A binder for the protein RnfH faces a mixed surface: strands and loops where greasy side chains lie among charged groups and exposed backbone. It has to cover the greasy parts while offering partners to the polar groups it takes away from water.

The target sequence: MDNPNIAIEVVYALADRQKLLRLSVPVGTTVREAALRSGMQQFFPELDLHHAPLGIFGKAVAKPEERVLEEGERVEIYRPLIADPKEVRKQRAAKAKTREEGEEPA

The starting design, a helical minibinder of 88 residues: SALEILNFFYLVYFFINQGDLKTIKRYFKRMAKDSGPKASKAYKRGFKKIKKASSPEEKRKILKELHDELKGEGPFKEVSKKVDALLN

Structure prediction before any mutation:
Amino acid sequence: MDNPNIAIEVVYALADRQKLLRLSVPVGTTVREAALRSGMQQFFPELDLHHAPLGIFGKAVAKPEERVLEEGERVEIYRPLIADPKEVRKQRAAKAKTREEGEEPA
Amino acid sequence: SALEILNFFYLVYFFINQGDLKTIKRYFKRMAKDSGPKASKAYKRGFKKIKKASSPEEKRKILKELHDELKGEGPFKEVSKKVDALLN
């Protein structure tokens, strides 16, 4: 006997490009899993679906790796507040720092 | 939160273009519920205008008016430039 599936949607909207995808996923699928399985990165290659903030009907989800979806819910992939190119470079510099902490100041 | 506000405007803008008034209503209800009395009234009034509007262009104008009314409020300040860029 197959596990039942639920119907859900995944949406990502920029000013000039937007995509709404409809999925059938197994009961028990989490918000993060749905975003990753959606294929949305094929339409938006710059999108980091492993880390993007996610929401459901206008409310950010605190733990999308643990939040189990229900029938009819819509996963919203959010633009992060720090999409500014300067801030993205700052984040990348901070990640590099953790790898080379002993040899570089800051 | 500023993240929810930013994405409210992007999502409502998209669903105005899709003609999905049911989805737009749901987003406005969420924001009105989660806001203080002044912003809540603005969201409710804004949706009533959007429901009566006859075209996506008019609906987007109403969304811009809503943003202009709210952008002096605390969390809107952080995202106002990005929302202005969307709505212009």

Every structure and effect here rests on a model's prediction of the interface, not on measurement. Each mutant is compared with the parent sequence, the best design so far, and its swaps carry forward only if it does better.

## Position 4

How does E4Q alter the way the binder recognises the target? Predicted recognition is essentially unchanged. In the binder's first helix, glutamate touches target K59 and A60 and hydrogen-bonds to the A60 backbone. Glutamine bonds to the target's G58 backbone instead, apparently an even trade.

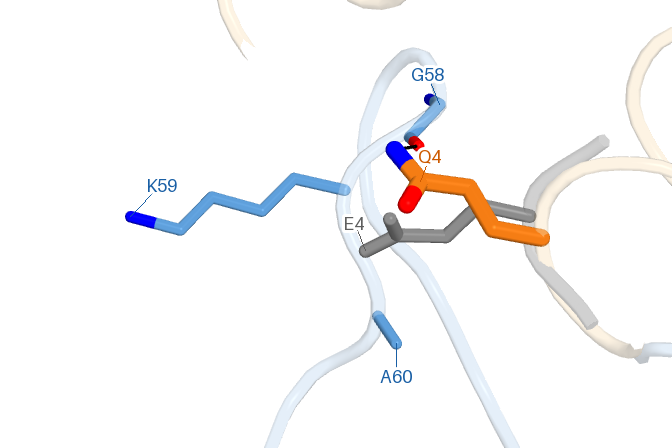
E4Q beside target G58, K59 and A60, with the old side chain gray, the new one orange and target residues blue. In every panel, a dashed line is a polar contact in that particular model; a bond that most other predictions lack is treated as absent in the text.

## Position 62

What does I62V do to recognition? In the model, very little. Neither side chain reaches the target steadily from helix 4, and the contacts that shift elsewhere bring no net benefit.

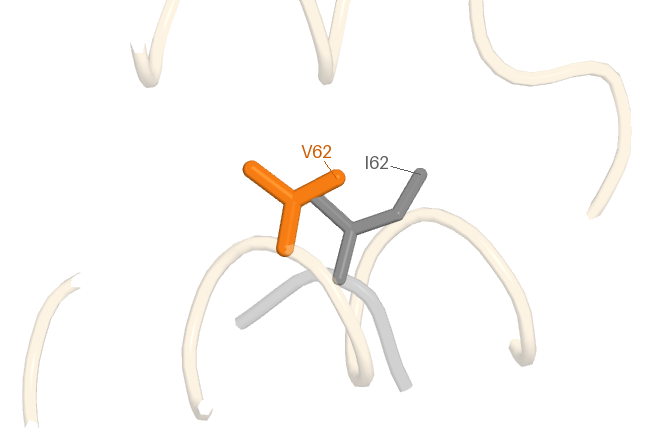
I62V, with no target residue near enough to draw.

## Positions 2, 14 and 82

Is A2R+F14L+K82L a weaker or stronger partner? Neither, by prediction. Binder F14 covers target V11, A13, Q18 and L20, whereas the smaller leucine keeps only Q18. Binder position 2 still meets target L81, while position 82 exchanges a backbone hydrogen bond for greasy contact with target L81 and I82. Gains and losses may cancel.

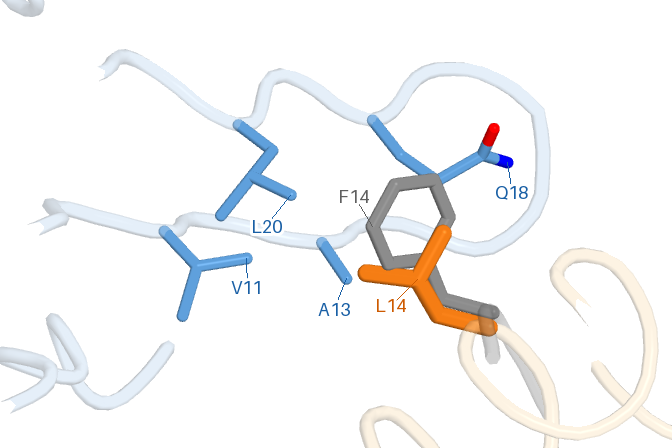
F14L with target V11, A13, Q18 and L20.

## Position 34

Can D34K out-bind the parent sequence? No, a tie is predicted. The aspartate in helix 2 only grazes target K59, and lysine makes no lasting contact, so this charge seems too peripheral to matter.

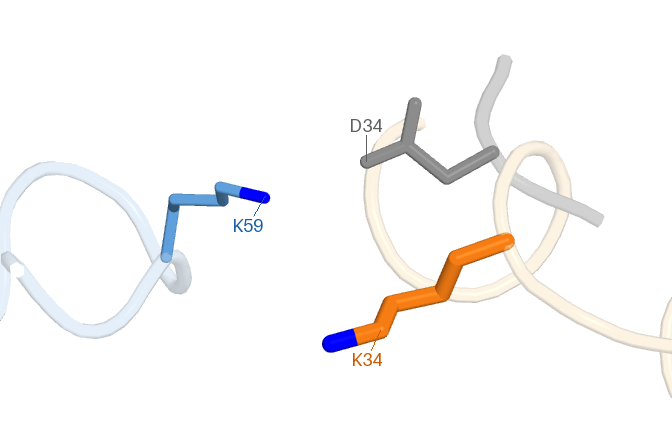
D34K with target K59.

## Position 11

How does L11M affect recognition? Predicted recognition worsens. This helix 1 leucine rests against target V11 and E76, and the longer methionine also reaches A13. However, binder N7 trades its bond to the target's R79 backbone for one to E76, and binder A2 and F15 lose contacts. Methionine may unsettle the helix's fit.

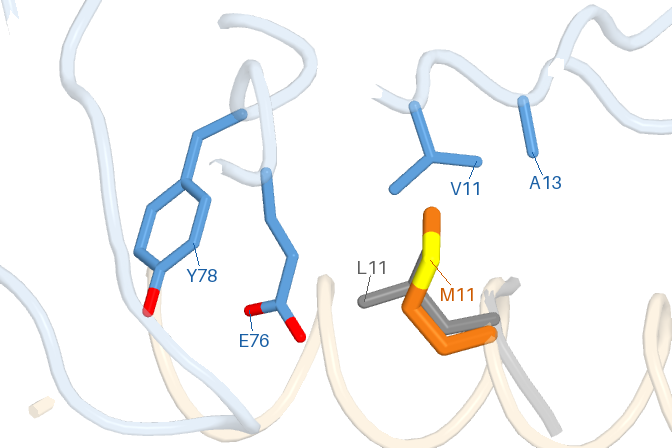
L11M with target V11, A13, E76 and Y78.

## Positions 23 and 62

What effect does T23S+I62V have? Computed recognition improves, and this mutant becomes the parent sequence. Serine in helix 2 keeps threonine's hydrogen bond to target R74, and binder Y27 now bonds to R74 too. Since I62V alone is neutral, T23S is the likelier cause, perhaps because losing a methyl group lets the arginine settle between both partners.

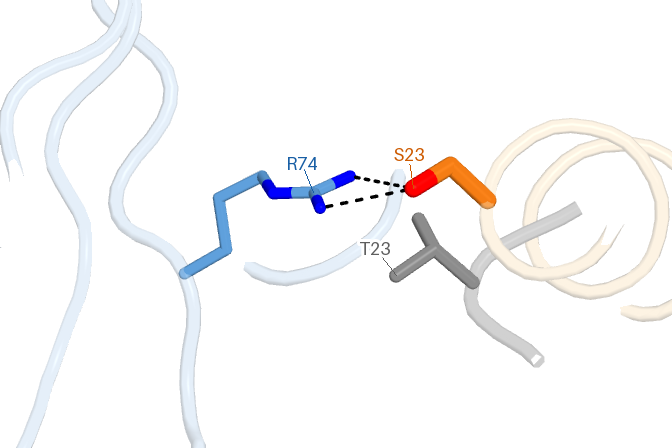
T23S with target R74.

## Positions 2, 10 and 82

Does A2R+Y10D+K82L make a weaker or stronger partner? Slightly stronger, the model suggests, so all three swaps stay. Binder R2 leans on target L81, which alanine only brushed. Binder position 10 gives up tyrosine's contact with target L14, A15 and R79 for a salt bridge to R79, while position 82 loses its bond to the target's L81 backbone. No single swap can take the credit.

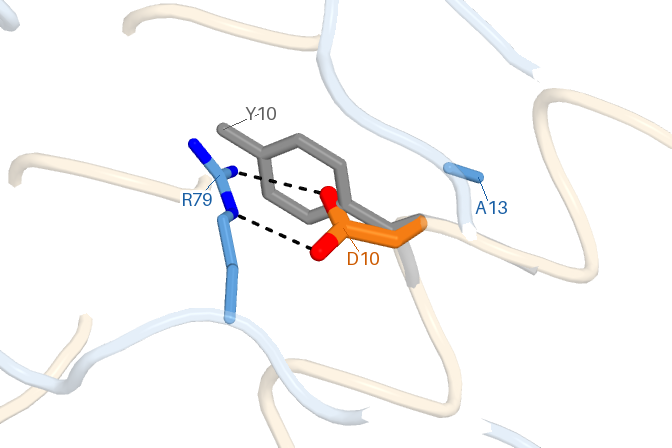
Y10D with target A13 and R79, the old binder laid onto the new pose.

## Positions 3, 57 and 88

Can L3I+E57N+N88Y bind more tightly than the parent sequence? No, it is predicted to fall short. Binder I3 meets target P53, Y78 and L81 just as leucine does, and the other two positions have no steady target contact. Elsewhere, binder N7 loses its bond to target E76 amid other gains and losses, but the contacts identify no culprit.

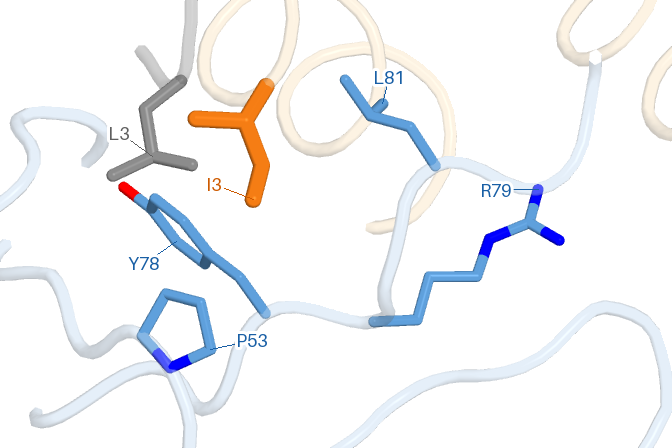
L3I with target P53, Y78, R79 and L81.

## Positions 7, 11 and 34

How does N7M+L11F+D34E change recognition? Predicted recognition worsens sharply. Binder M7 cannot replace asparagine's hydrogen bond to target E76, although the bulkier F11 reaches target Y12 and A13 and binder E34 forms a salt bridge with target K59. A lost polar partner or crowding against the strands could outweigh these additions.

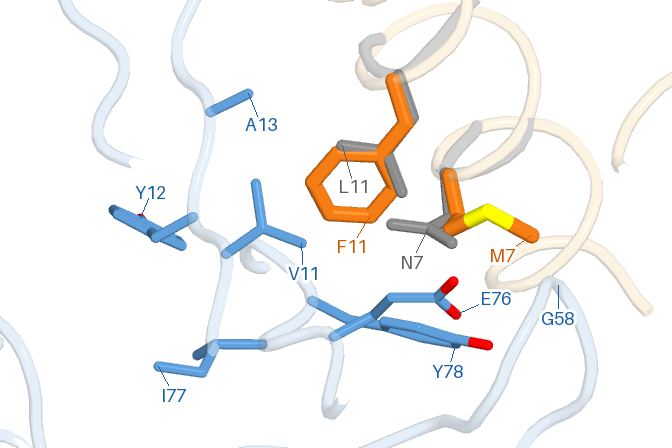
L11F and N7M with target V11, Y12, A13, G58, E76, I77 and Y78.

## Positions 7 and 15

What happens to recognition with N7I+F15H? It suffers badly in the model. Binder I7 touches target G58 and Y78 but loses the bond to E76. Binder H15 hydrogen-bonds to target R74, where phenylalanine lay against L20 and R74. Both mutants with a greasy position 7 fare far worse, which suggests that asparagine matters, though neither isolates it.

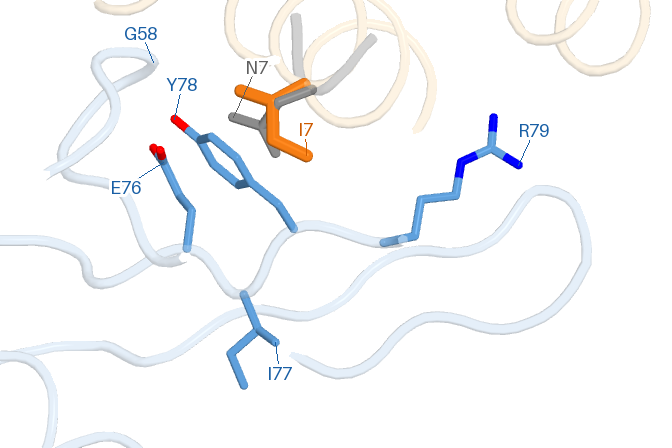
N7I with target G58, E76, I77, Y78 and R79.

## Position 33

Is the K33E mutant a weaker or stronger partner? Apparently neither, as computed. This helix 2 position has no steady target contact with either charge, which probably explains the indifference.

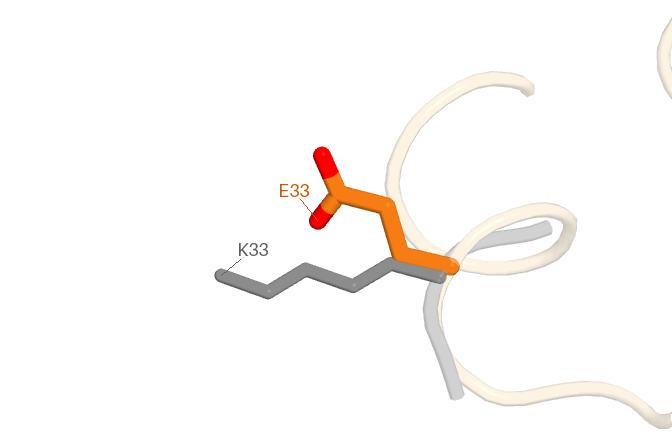
K33E, with no target residue near enough to draw.

## Position 13

Can Y13H out-bind the parent sequence? Yes, it is predicted to, and the swap is kept. Neither ring touches the target steadily from this spot in helix 1, and no other contact changes, so the contacts leave the gain unexplained.

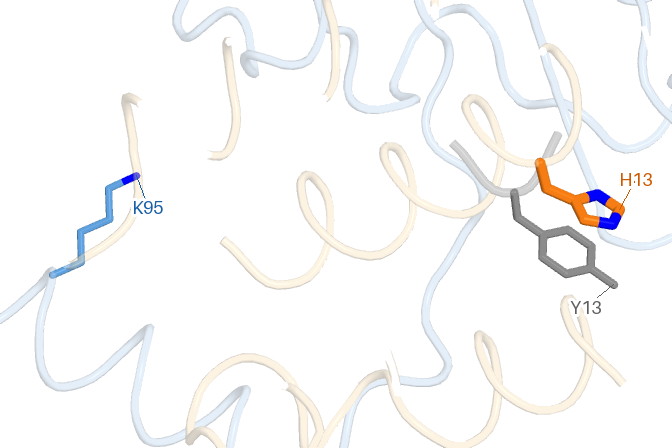
Y13H with target K95.

## Histidine at position 2

How does R2H alter recognition? Modelled recognition stays about the same. Near the start of helix 1, histidine lies against target L81 as arginine does, suggesting that this contact needs no full positive charge.

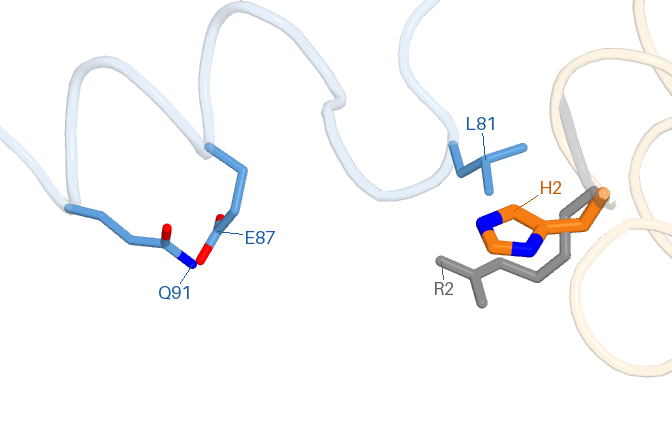
R2H with target L81, E87 and Q91.

## Tyrosine at position 2

What is the effect of R2Y? Predicted recognition suffers. Tyrosine leaves target L81 for P85 and V88, and binder L3 also loses L81. Uncovering that leucine plausibly costs more than the new contacts return.

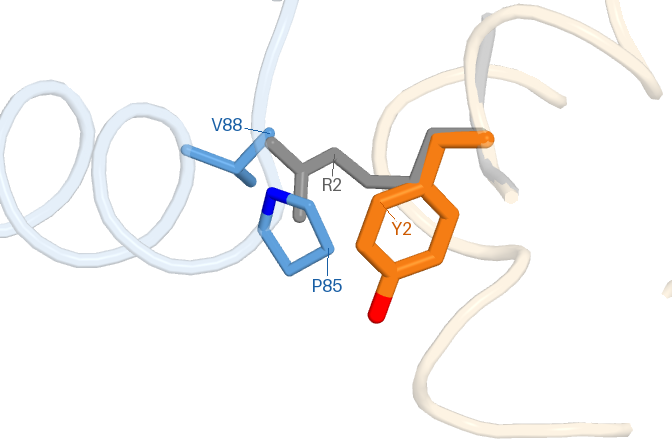
R2Y with target P85 and V88, the old binder laid onto the new pose.

## Position 10

Does D10Y give a weaker or stronger partner? Slightly stronger, by prediction, so tyrosine returns to the parent sequence. In place of aspartate's salt bridge to target R79, it spreads over L14, A15 and R79 and hydrogen-bonds to the arginine. Binder N7 also switches from target E76 back to the R79 backbone. A ring with a hydroxyl seems to suit this mixed patch, so the earlier triple mutant may have gained despite Y10D.

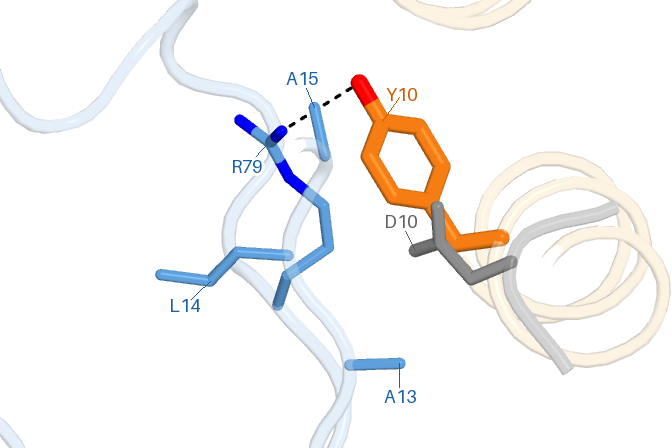
D10Y with target A13, L14, A15 and R79.

## Position 31

Can M31F bind better than the parent sequence? Yes, by a slight predicted margin, and it is carried forward. Methionine in helix 2 has no steady target contact, whereas phenylalanine reaches target G58. Glycine leaves its backbone open to a flat ring, which may offset the contacts lost by binder E4, R30 and D34.

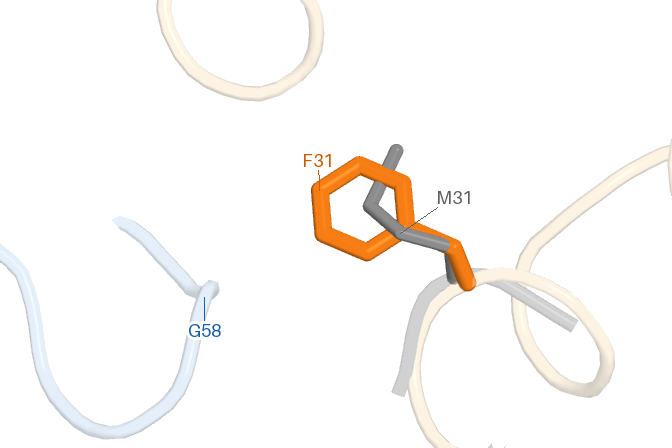
M31F with target G58.

## Position 15

How does F15E change recognition? Predicted recognition worsens. Phenylalanine in helix 1 lies along target R74, and glutamate forms a salt bridge with it instead, while binder L6 and L82 lose target L81. Charges are costly to strip of water, so pairing with this arginine may be worth less than covering it.

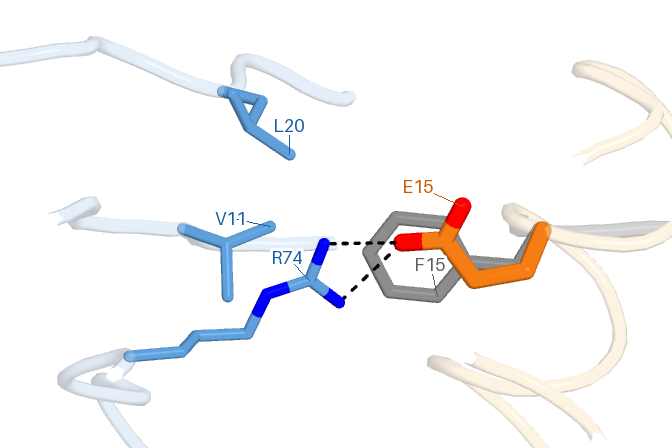
F15E with target V11, L20 and R74.

## What the target wants

The best design carries A2R+Y13H+T23S+M31F+I62V+K82L. It is predicted to be a far better partner than the starting design, with a confidently modelled interface.

Its sequence: SRLEILNFFYLVHFFINQGDLKSIKRYFKRFAKDSGPKASKAYKRGFKKIKKASSPEEKRKVLKELHDELKGEGPFKEVSKLVDALLN

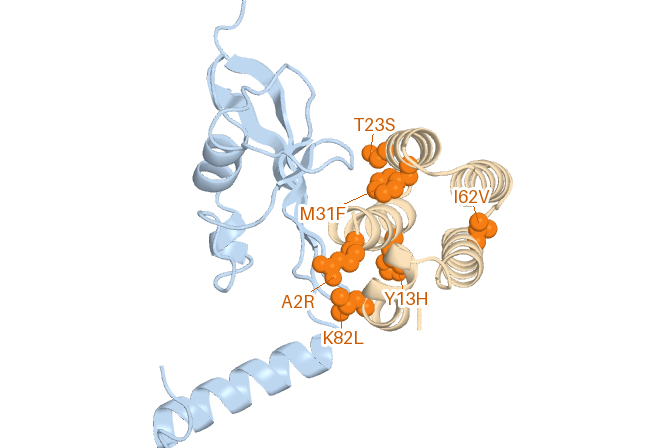
The final complex, with the target pale blue, the binder pale orange and side chains that differ from the start as orange spheres.

The predictions favor a first helix that carries most of the interface. Binder L3 and L6 cover target L81, helped by arginine or histidine at position 2 and by L82 from helix 5. Binder position 7 appears to need a small polar side chain such as asparagine, position 10 slightly prefers tyrosine to aspartate, and position 11 prefers leucine to methionine. The rings of binder F14 and F15 cover target V11, Q18, L20 and R74, though leucine at 14 is tolerated in one combination.

From helix 2, the predictions favor the hydroxyls of S23 and Y27 near target R74 and E76, and a ring at position 31 against target G58. They also favor binder H13, for reasons unclear. They argue against tyrosine at binder position 2, glutamate at 15 and probably greasy side chains at 7, and they give little reason to trade an aromatic contact for a salt bridge.